Designing a minibinder for an HTH iclR-type domain protein

The target is an HTH iclR-type domain-containing protein from a Thermoprotei archaeon.

Target sequence: MGAVVKIVKCPKCKTEILIGQDELELAASKAKRGAGLYSLAFDHEDHVVVIYIDETGNIREVEAFPLLRSEVPLFVKIDIVPIPKPREKMPSLKRLSREELAVLCHCDGSTSLREISEALGIPYGRVKAIVETLYGAGYISKLKEVVLE

Starting binder: SPYIRLFNNMATIREMLLEELREAMESGSPTAEEDIRILLDDISLVTGMMIETVKKDIAAQNQ

In silico complex, binder last:
Amino acid sequence: MGAVVKIVKCPKCKTEILIGQDELELAASKAKRGAGLYSLAFDHEDHVVVIYIDETGNIREVEAFPLLRSEVPLFVKIDIVPIPKPREKMPSLKRLSREELAVLCHCDGSTSLREISEALGIPYGRVKAIVETLYGAGYISKLKEVVLE
Amino acid sequence: SPYIRLFNNMATIREMLLEELREAMESGSPTAEEDIRILLDDISLVTGMMIETVKKDIAAQNQ
């Protein structure tokens, strides 16, 4: 049984999330191969907790994102449209992970994270984490927030 | 059409990868070459998934 290395408190429900040594090392390795951060996603009942791990295995940020479901209409829904950098200003693509590349292909300046999540079959919180990583690494120029009612 | 921007973005990324592939081949870097070829295969899958999304959206509009 792998040893627990980090304990992270969910910012929404305060439930403790246990991250094992193997998970942390894998995340750090993937961050080194990717854009410098890797996200771990944990599904809770009505939200997703996303934990951002850097190349050294340090937790850089913890966020909770609501799960947008059709069972009850929401009065306010928030979505994000990533705006890609011009081709000439993008870093090399060769170090991107397969998942990062797939998400970047959908970052056309008009496609929201919800639409990307549905198209790729990747949970919304994970898509957001990937997009924020691409933003920090210089592939995305802006994250445009859209309020849906 | 909202799909034109998406397909143009995919085409741009594919062109960038093809350019990086040429550079890797000219520099004699077989590890970089293989990594880029894997990413080009991934773009083909992503294109297929987007075509299916377009088909679903068109079908939904016709209801």

Nothing here comes from experiment: every structure and outcome is a computed prediction.

Would R5→K with L6→M make the binder better? In its first helix, R5 hydrogen-bonds to target S110 and rests against D108, while L6 packs on target H106 and D108. Probably not; it looks unchanged. Both replacements keep those contacts and M6 adds target T111, though binder M49 and M50 lose their packing. Similar charge and bulk probably explain the tie, and the starting design stays.

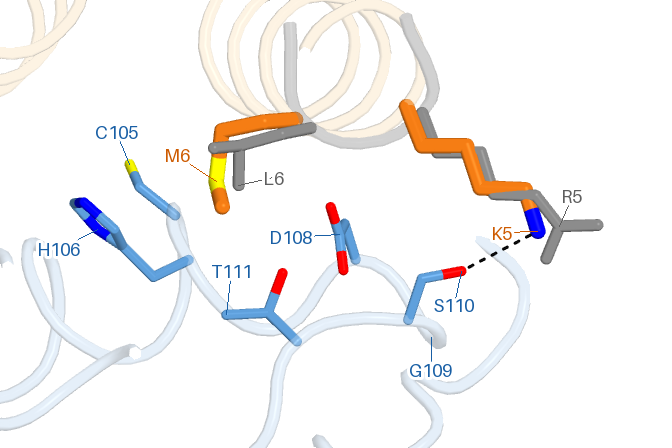
R5→K and L6→M beside target H106, D108, S110 and T111, with old side chains gray, new ones orange and target residues blue. Dashes in these pictures mark polar contacts in a single prediction; a bond that most other predictions lack is treated as absent in the text.

How does P2→K with E34→R change binding? Neither binder position, one in each helix, has a steady target contact. The pair boosts predicted binding. K2 only grazes target D108 and R34 makes no lasting contact, so the interface does not explain the gain. Both mutations enter the best design so far.

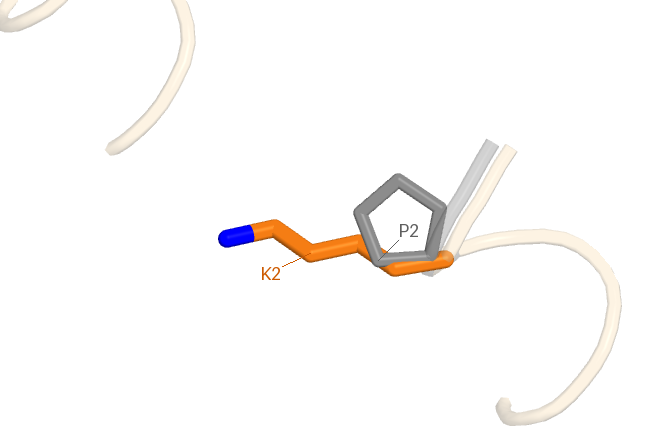
P2→K, with no target residue near enough to draw.

Does L6→M with E20→D give a better or a worse binder? L6 lies against target H106 and D108, and E20 packs on target S92 while hydrogen-bonding to it and to the L93 backbone. A far worse binder is predicted, and the pair is dropped. D20 keeps the hydrogen bonds but loses the packing, and M6 now makes only glancing contact. Since M6 was tolerated earlier, suspicion falls on the shorter aspartate.

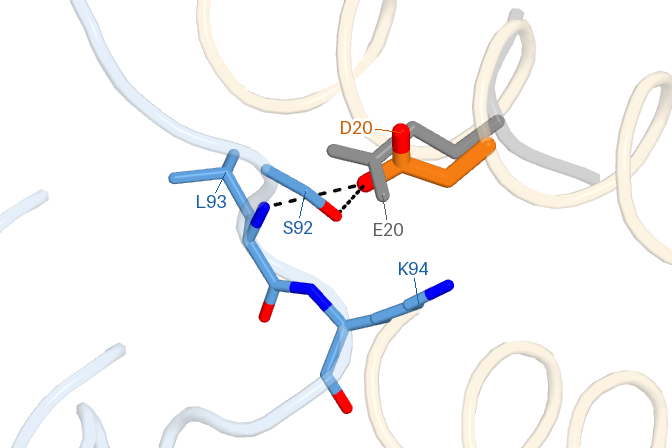
E20→D beside target S92, L93 and K94.

Is D42→N with L45→V favourable or unfavourable for binding? In the binder's second helix, D42 forms a salt bridge with target R98, which L45 just brushes. Unfavourable, by prediction, so neither is kept. N42 hydrogen-bonds to the R98 backbone instead, and V45 loses touch. Giving up the charge pair is a plausible cost, though either mutation could contribute.

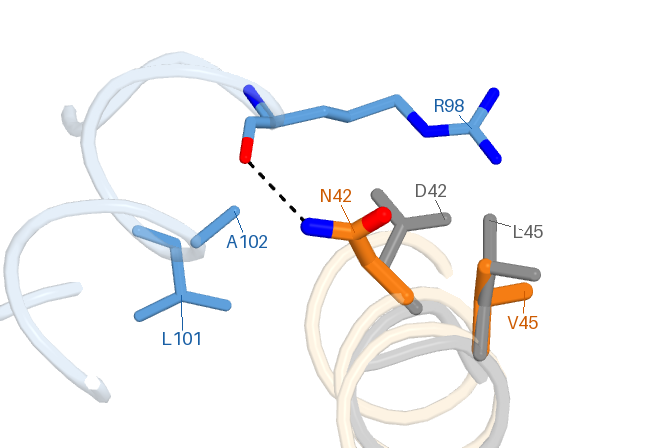
D42→N and L45→V near target R98, L101 and A102.

Suppose the budget covers only variants that improve binding. Does E15→Y qualify? Binder E15 forms a salt bridge with target R87. It doesn't; predicted binding goes down, and E15 stays. Tyrosine packs against R87 but cannot offset its positive charge, which suggests that the charge pairing is worth more here than ring contact.

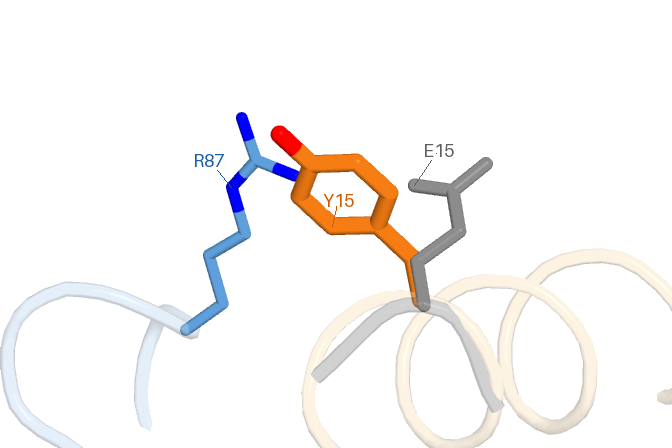
E15→Y beside target R87.

Would K2→F with L6→A make the binder better? K2 skims target D108, while L6 packs on target H106 and D108. Probably not; it looks worse and is set aside. F2 finds target T111 and A119, but A6 scarcely reaches its neighbours, and binder R5 trades hydrogen bonds for a salt bridge with D108. Lost bulk at position 6 may outweigh what the new ring adds.

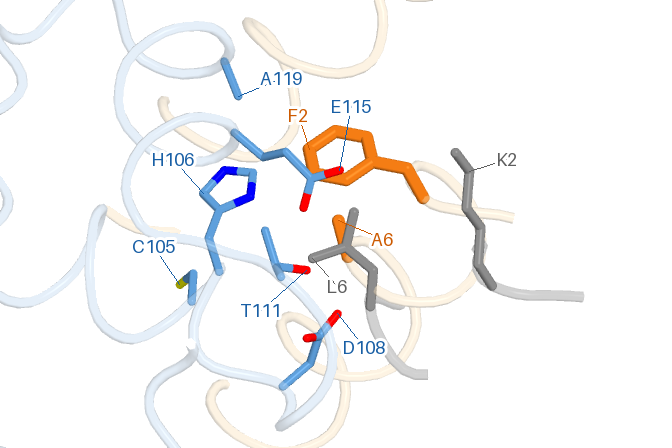
K2→F and L6→A near target H106, D108, T111 and A119.

What does N9→Y with D42→F do to binding? N9 hydrogen-bonds to the backbone of target L104, C105 and C107, and D42 pairs with target R98. The change severely erodes predicted binding and is discarded. No reliable bound structure emerges, so new contacts cannot be read. Two polar sites change together, and neither can be blamed alone.

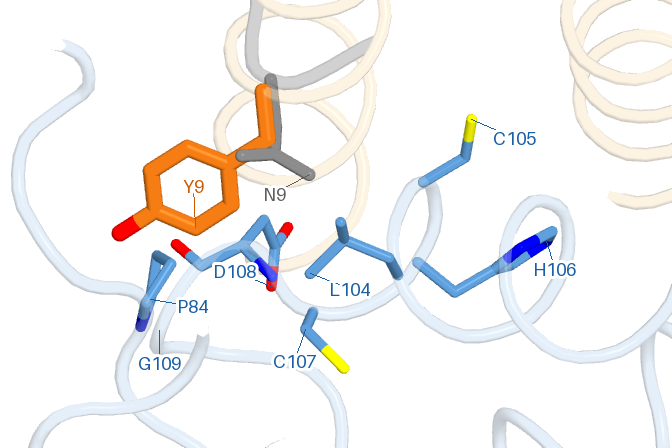
N9→Y overlaid on the earlier design's pose, near target P84, L104, C105 and C107.

Is the binder better or worse with N9→D and E20→I? N9 bonds to the target backbone around C105, and E20 to target S92 and L93. Far worse, the prediction says, and neither is retained. The binder's placement becomes uncertain. Aspartate lacks asparagine's hydrogen-bond donor and would bring negative charge near target D108, while isoleucine's side chain cannot hydrogen-bond at all. Either could be responsible.

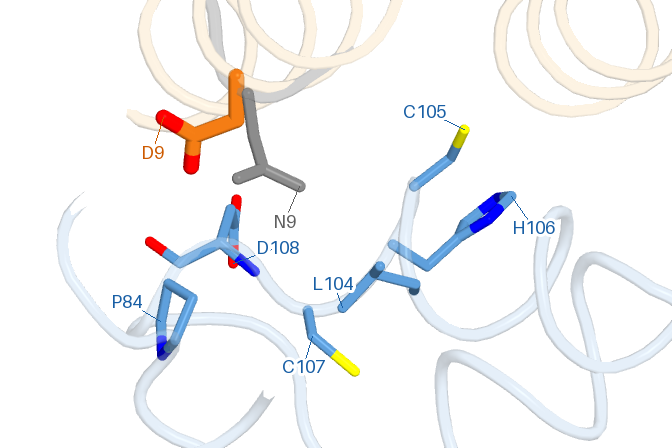
N9→D overlaid on the earlier design's pose, near target L104, C105, C107 and D108.

Is E20→D with L45→M favourable or unfavourable? E20 reaches target S92 and L93, whereas L45 hardly meets target R98. Strongly unfavourable in the model, with no trustworthy binding position, so both are left behind. Aspartate at 20 has now accompanied a large loss with two different partners, hinting that glutamate's extra length matters.

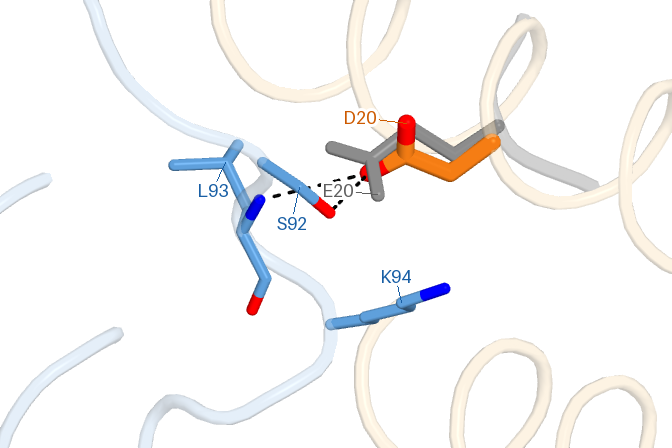
E20→D next to target S92, L93 and K94.

If only improvements are worth making, does T12→S qualify? Binder T12 packs against target R87. It doesn't; predicted binding is about flat, and T12 remains. Serine, a methyl group smaller, only brushes R87, so this bit of packing seems to contribute little.

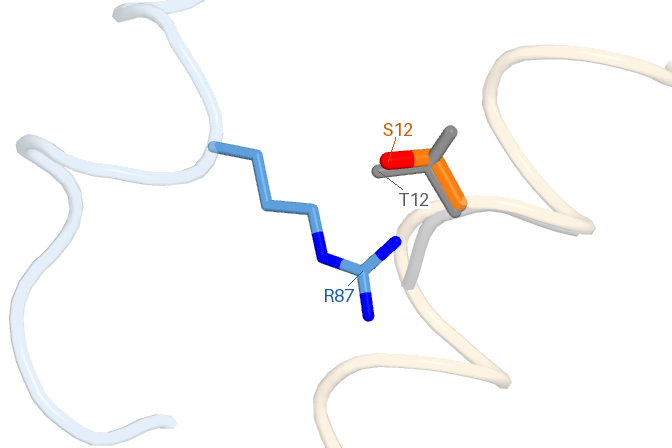
T12→S beside target R87.

Would R5→E with E20→R make the binder better? R5 hydrogen-bonds to target D108 and S110, and E20 to target S92 and L93. Probably not; it looks far worse and goes no further. The model finds no dependable pose for this double charge reversal. E5 might repel target D108, and R20 cannot accept hydrogen bonds as glutamate does, but their effects cannot be separated.

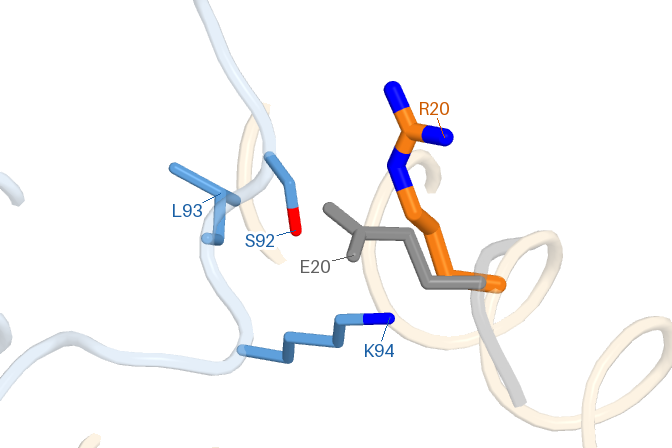
E20→R overlaid on the earlier design's pose, near target S92, L93 and K94.

How do N9→I and M16→W affect binding? N9 bonds to the target backbone at L104, C105 and C107, while M16 nestles against target R87, M90 and L93. They sharply erode predicted binding and are rejected. With no credible pose, the cause is open: branched isoleucine may fit poorly, or tryptophan may be too bulky for a space that flexible methionine fills.

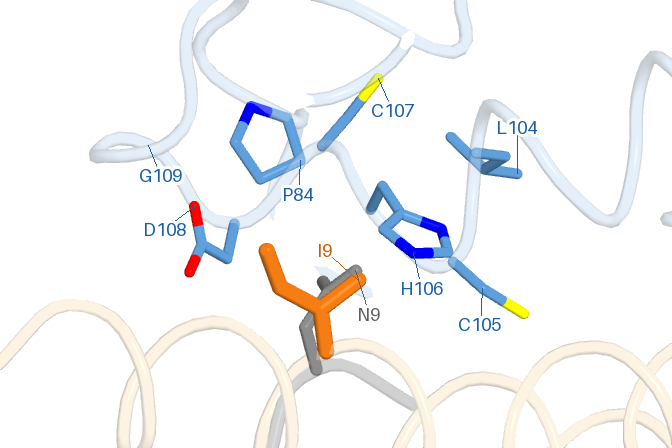
N9→I overlaid on the earlier design's pose, near target P84, L104, C105 and C107.

Does N9→F alone make a better or a worse binder? Besides its hydrogen bonds to the target backbone, N9 rests on target D108. A better binder is predicted, and it becomes the best design so far. F9 gives up those bonds and packs on target P84, M90, C105, C107 and D108. Binder M10 and I13 also gain packing, while M50 loses it. Broader contact apparently more than repays the lost bonds. The earlier losses involving position 9 all carried a second mutation, so they never showed that asparagine was essential.

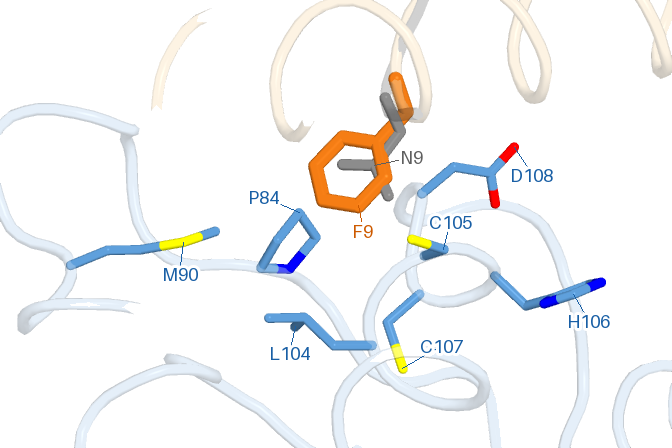
N9→F among target P84, M90, C105, C107 and D108.

Is I38→D with I43→M favourable or unfavourable? In the binder's second helix, I38 lightly touches target R98 and I43 packs on target L101. Unfavourable, as modelled, so both isoleucines stay. M43 adds contact with target C105, but D38 finds no steady partner. Aspartate's poor fit to helices may contribute, though the contacts do not settle the cause.

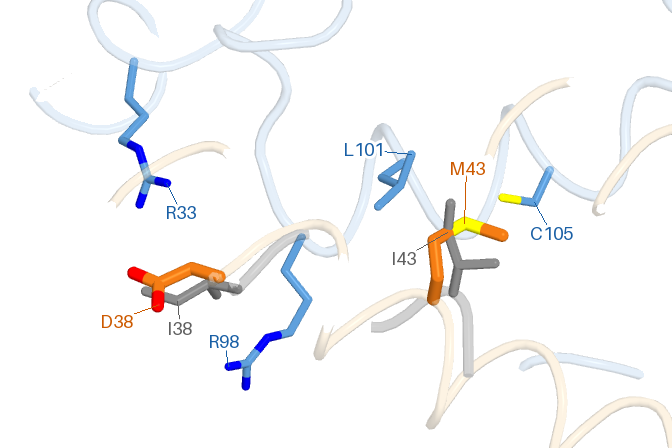
I38→D and I43→M near target R33, R98, L101 and C105.

On a budget reserved for gains, does L6→W with Q61→N qualify? L6 packs on target H106 and D108, while binder Q61 has no steady contact. It qualifies; predicted binding rises greatly, and both mutations join the best design so far. W6 spreads over target H106, T111 and A119 and hydrogen-bonds to T111. Binder R5 switches to a salt bridge with target D108, as K2 loses one with target E115. N61 stays out of contact, so tryptophan's broad ring and donor NH are the likelier cause, although W6 is not tested alone.

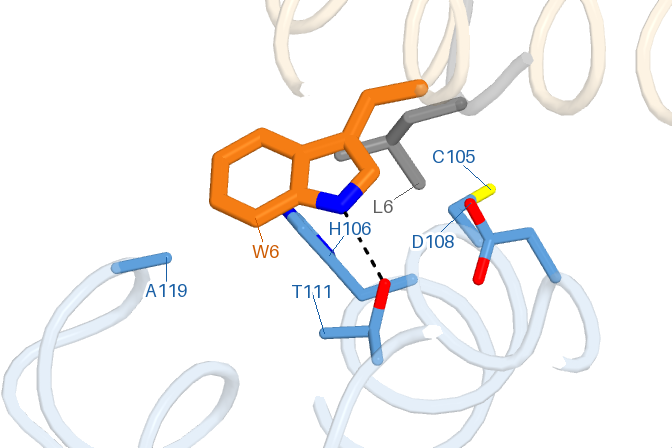
L6→W beside target H106, D108, T111 and A119.

Would F9→K make the binder better? F9 packs on target P84, C105, C107 and D108. Probably not; it looks about unchanged, so F9 stays. K9 loses P84 but keeps the other contacts and hydrogen-bonds to the C107 backbone. Lysine's long carbon chain and polar tip can apparently stand in for the ring.

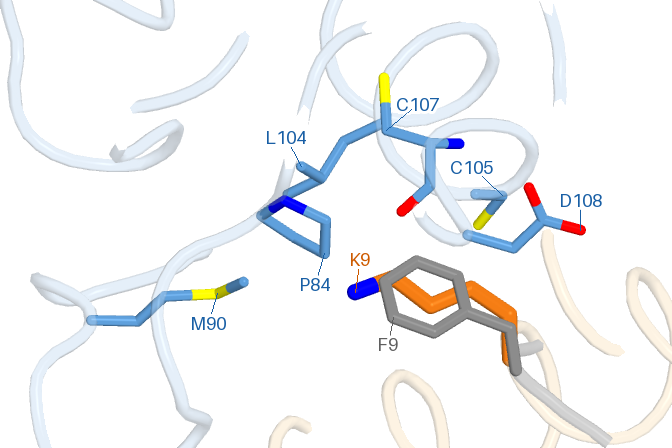
F9→K near target P84, C105, C107 and D108.

The best design overall carries P2→K, L6→W, N9→F, E34→R and Q61→N. It has a confidently modelled interface and is predicted to bind far better than the start.

Final binder: SKYIRWFNFMATIREMLLEELREAMESGSPTAERDIRILLDDISLVTGMMIETVKKDIAANNQ

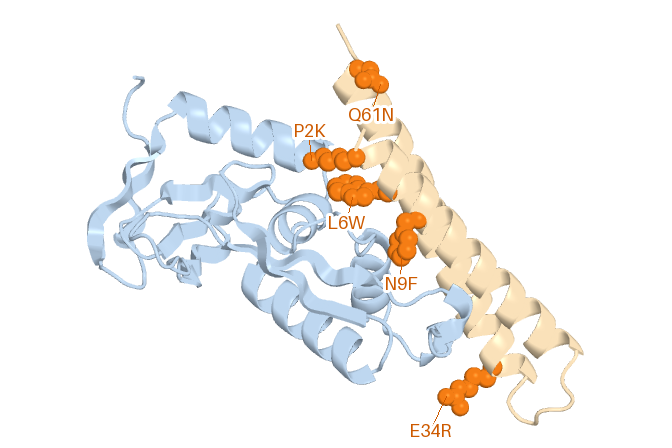
The final complex, with the target pale blue, the binder pale orange and side chains that differ from the start as orange spheres.

The predictions favour a binder whose first helix carries large side chains at positions 6 and 9. Tryptophan suits position 6, against target H106, T111 and A119, while phenylalanine or lysine suits position 9, along target C105, C107 and D108. Binder M10, I13, M16 and L17 supply hydrophobic packing across target L93, L104 and C105, and the second helix lies along target K94, R98, L101 and A102.

Around this packing, the models favour a positive residue at binder position 5 near target D108, glutamate at 15 facing target R87, and glutamate at 20 reaching target S92 and L93. Aspartate at 42 also seems worth keeping, although its salt bridge with target R98 is absent from the final model. The predictions argue against removing the charge at 15 and, less directly because those mutations come in pairs, against shrinking position 6, reversing the charge at 5 or replacing E20.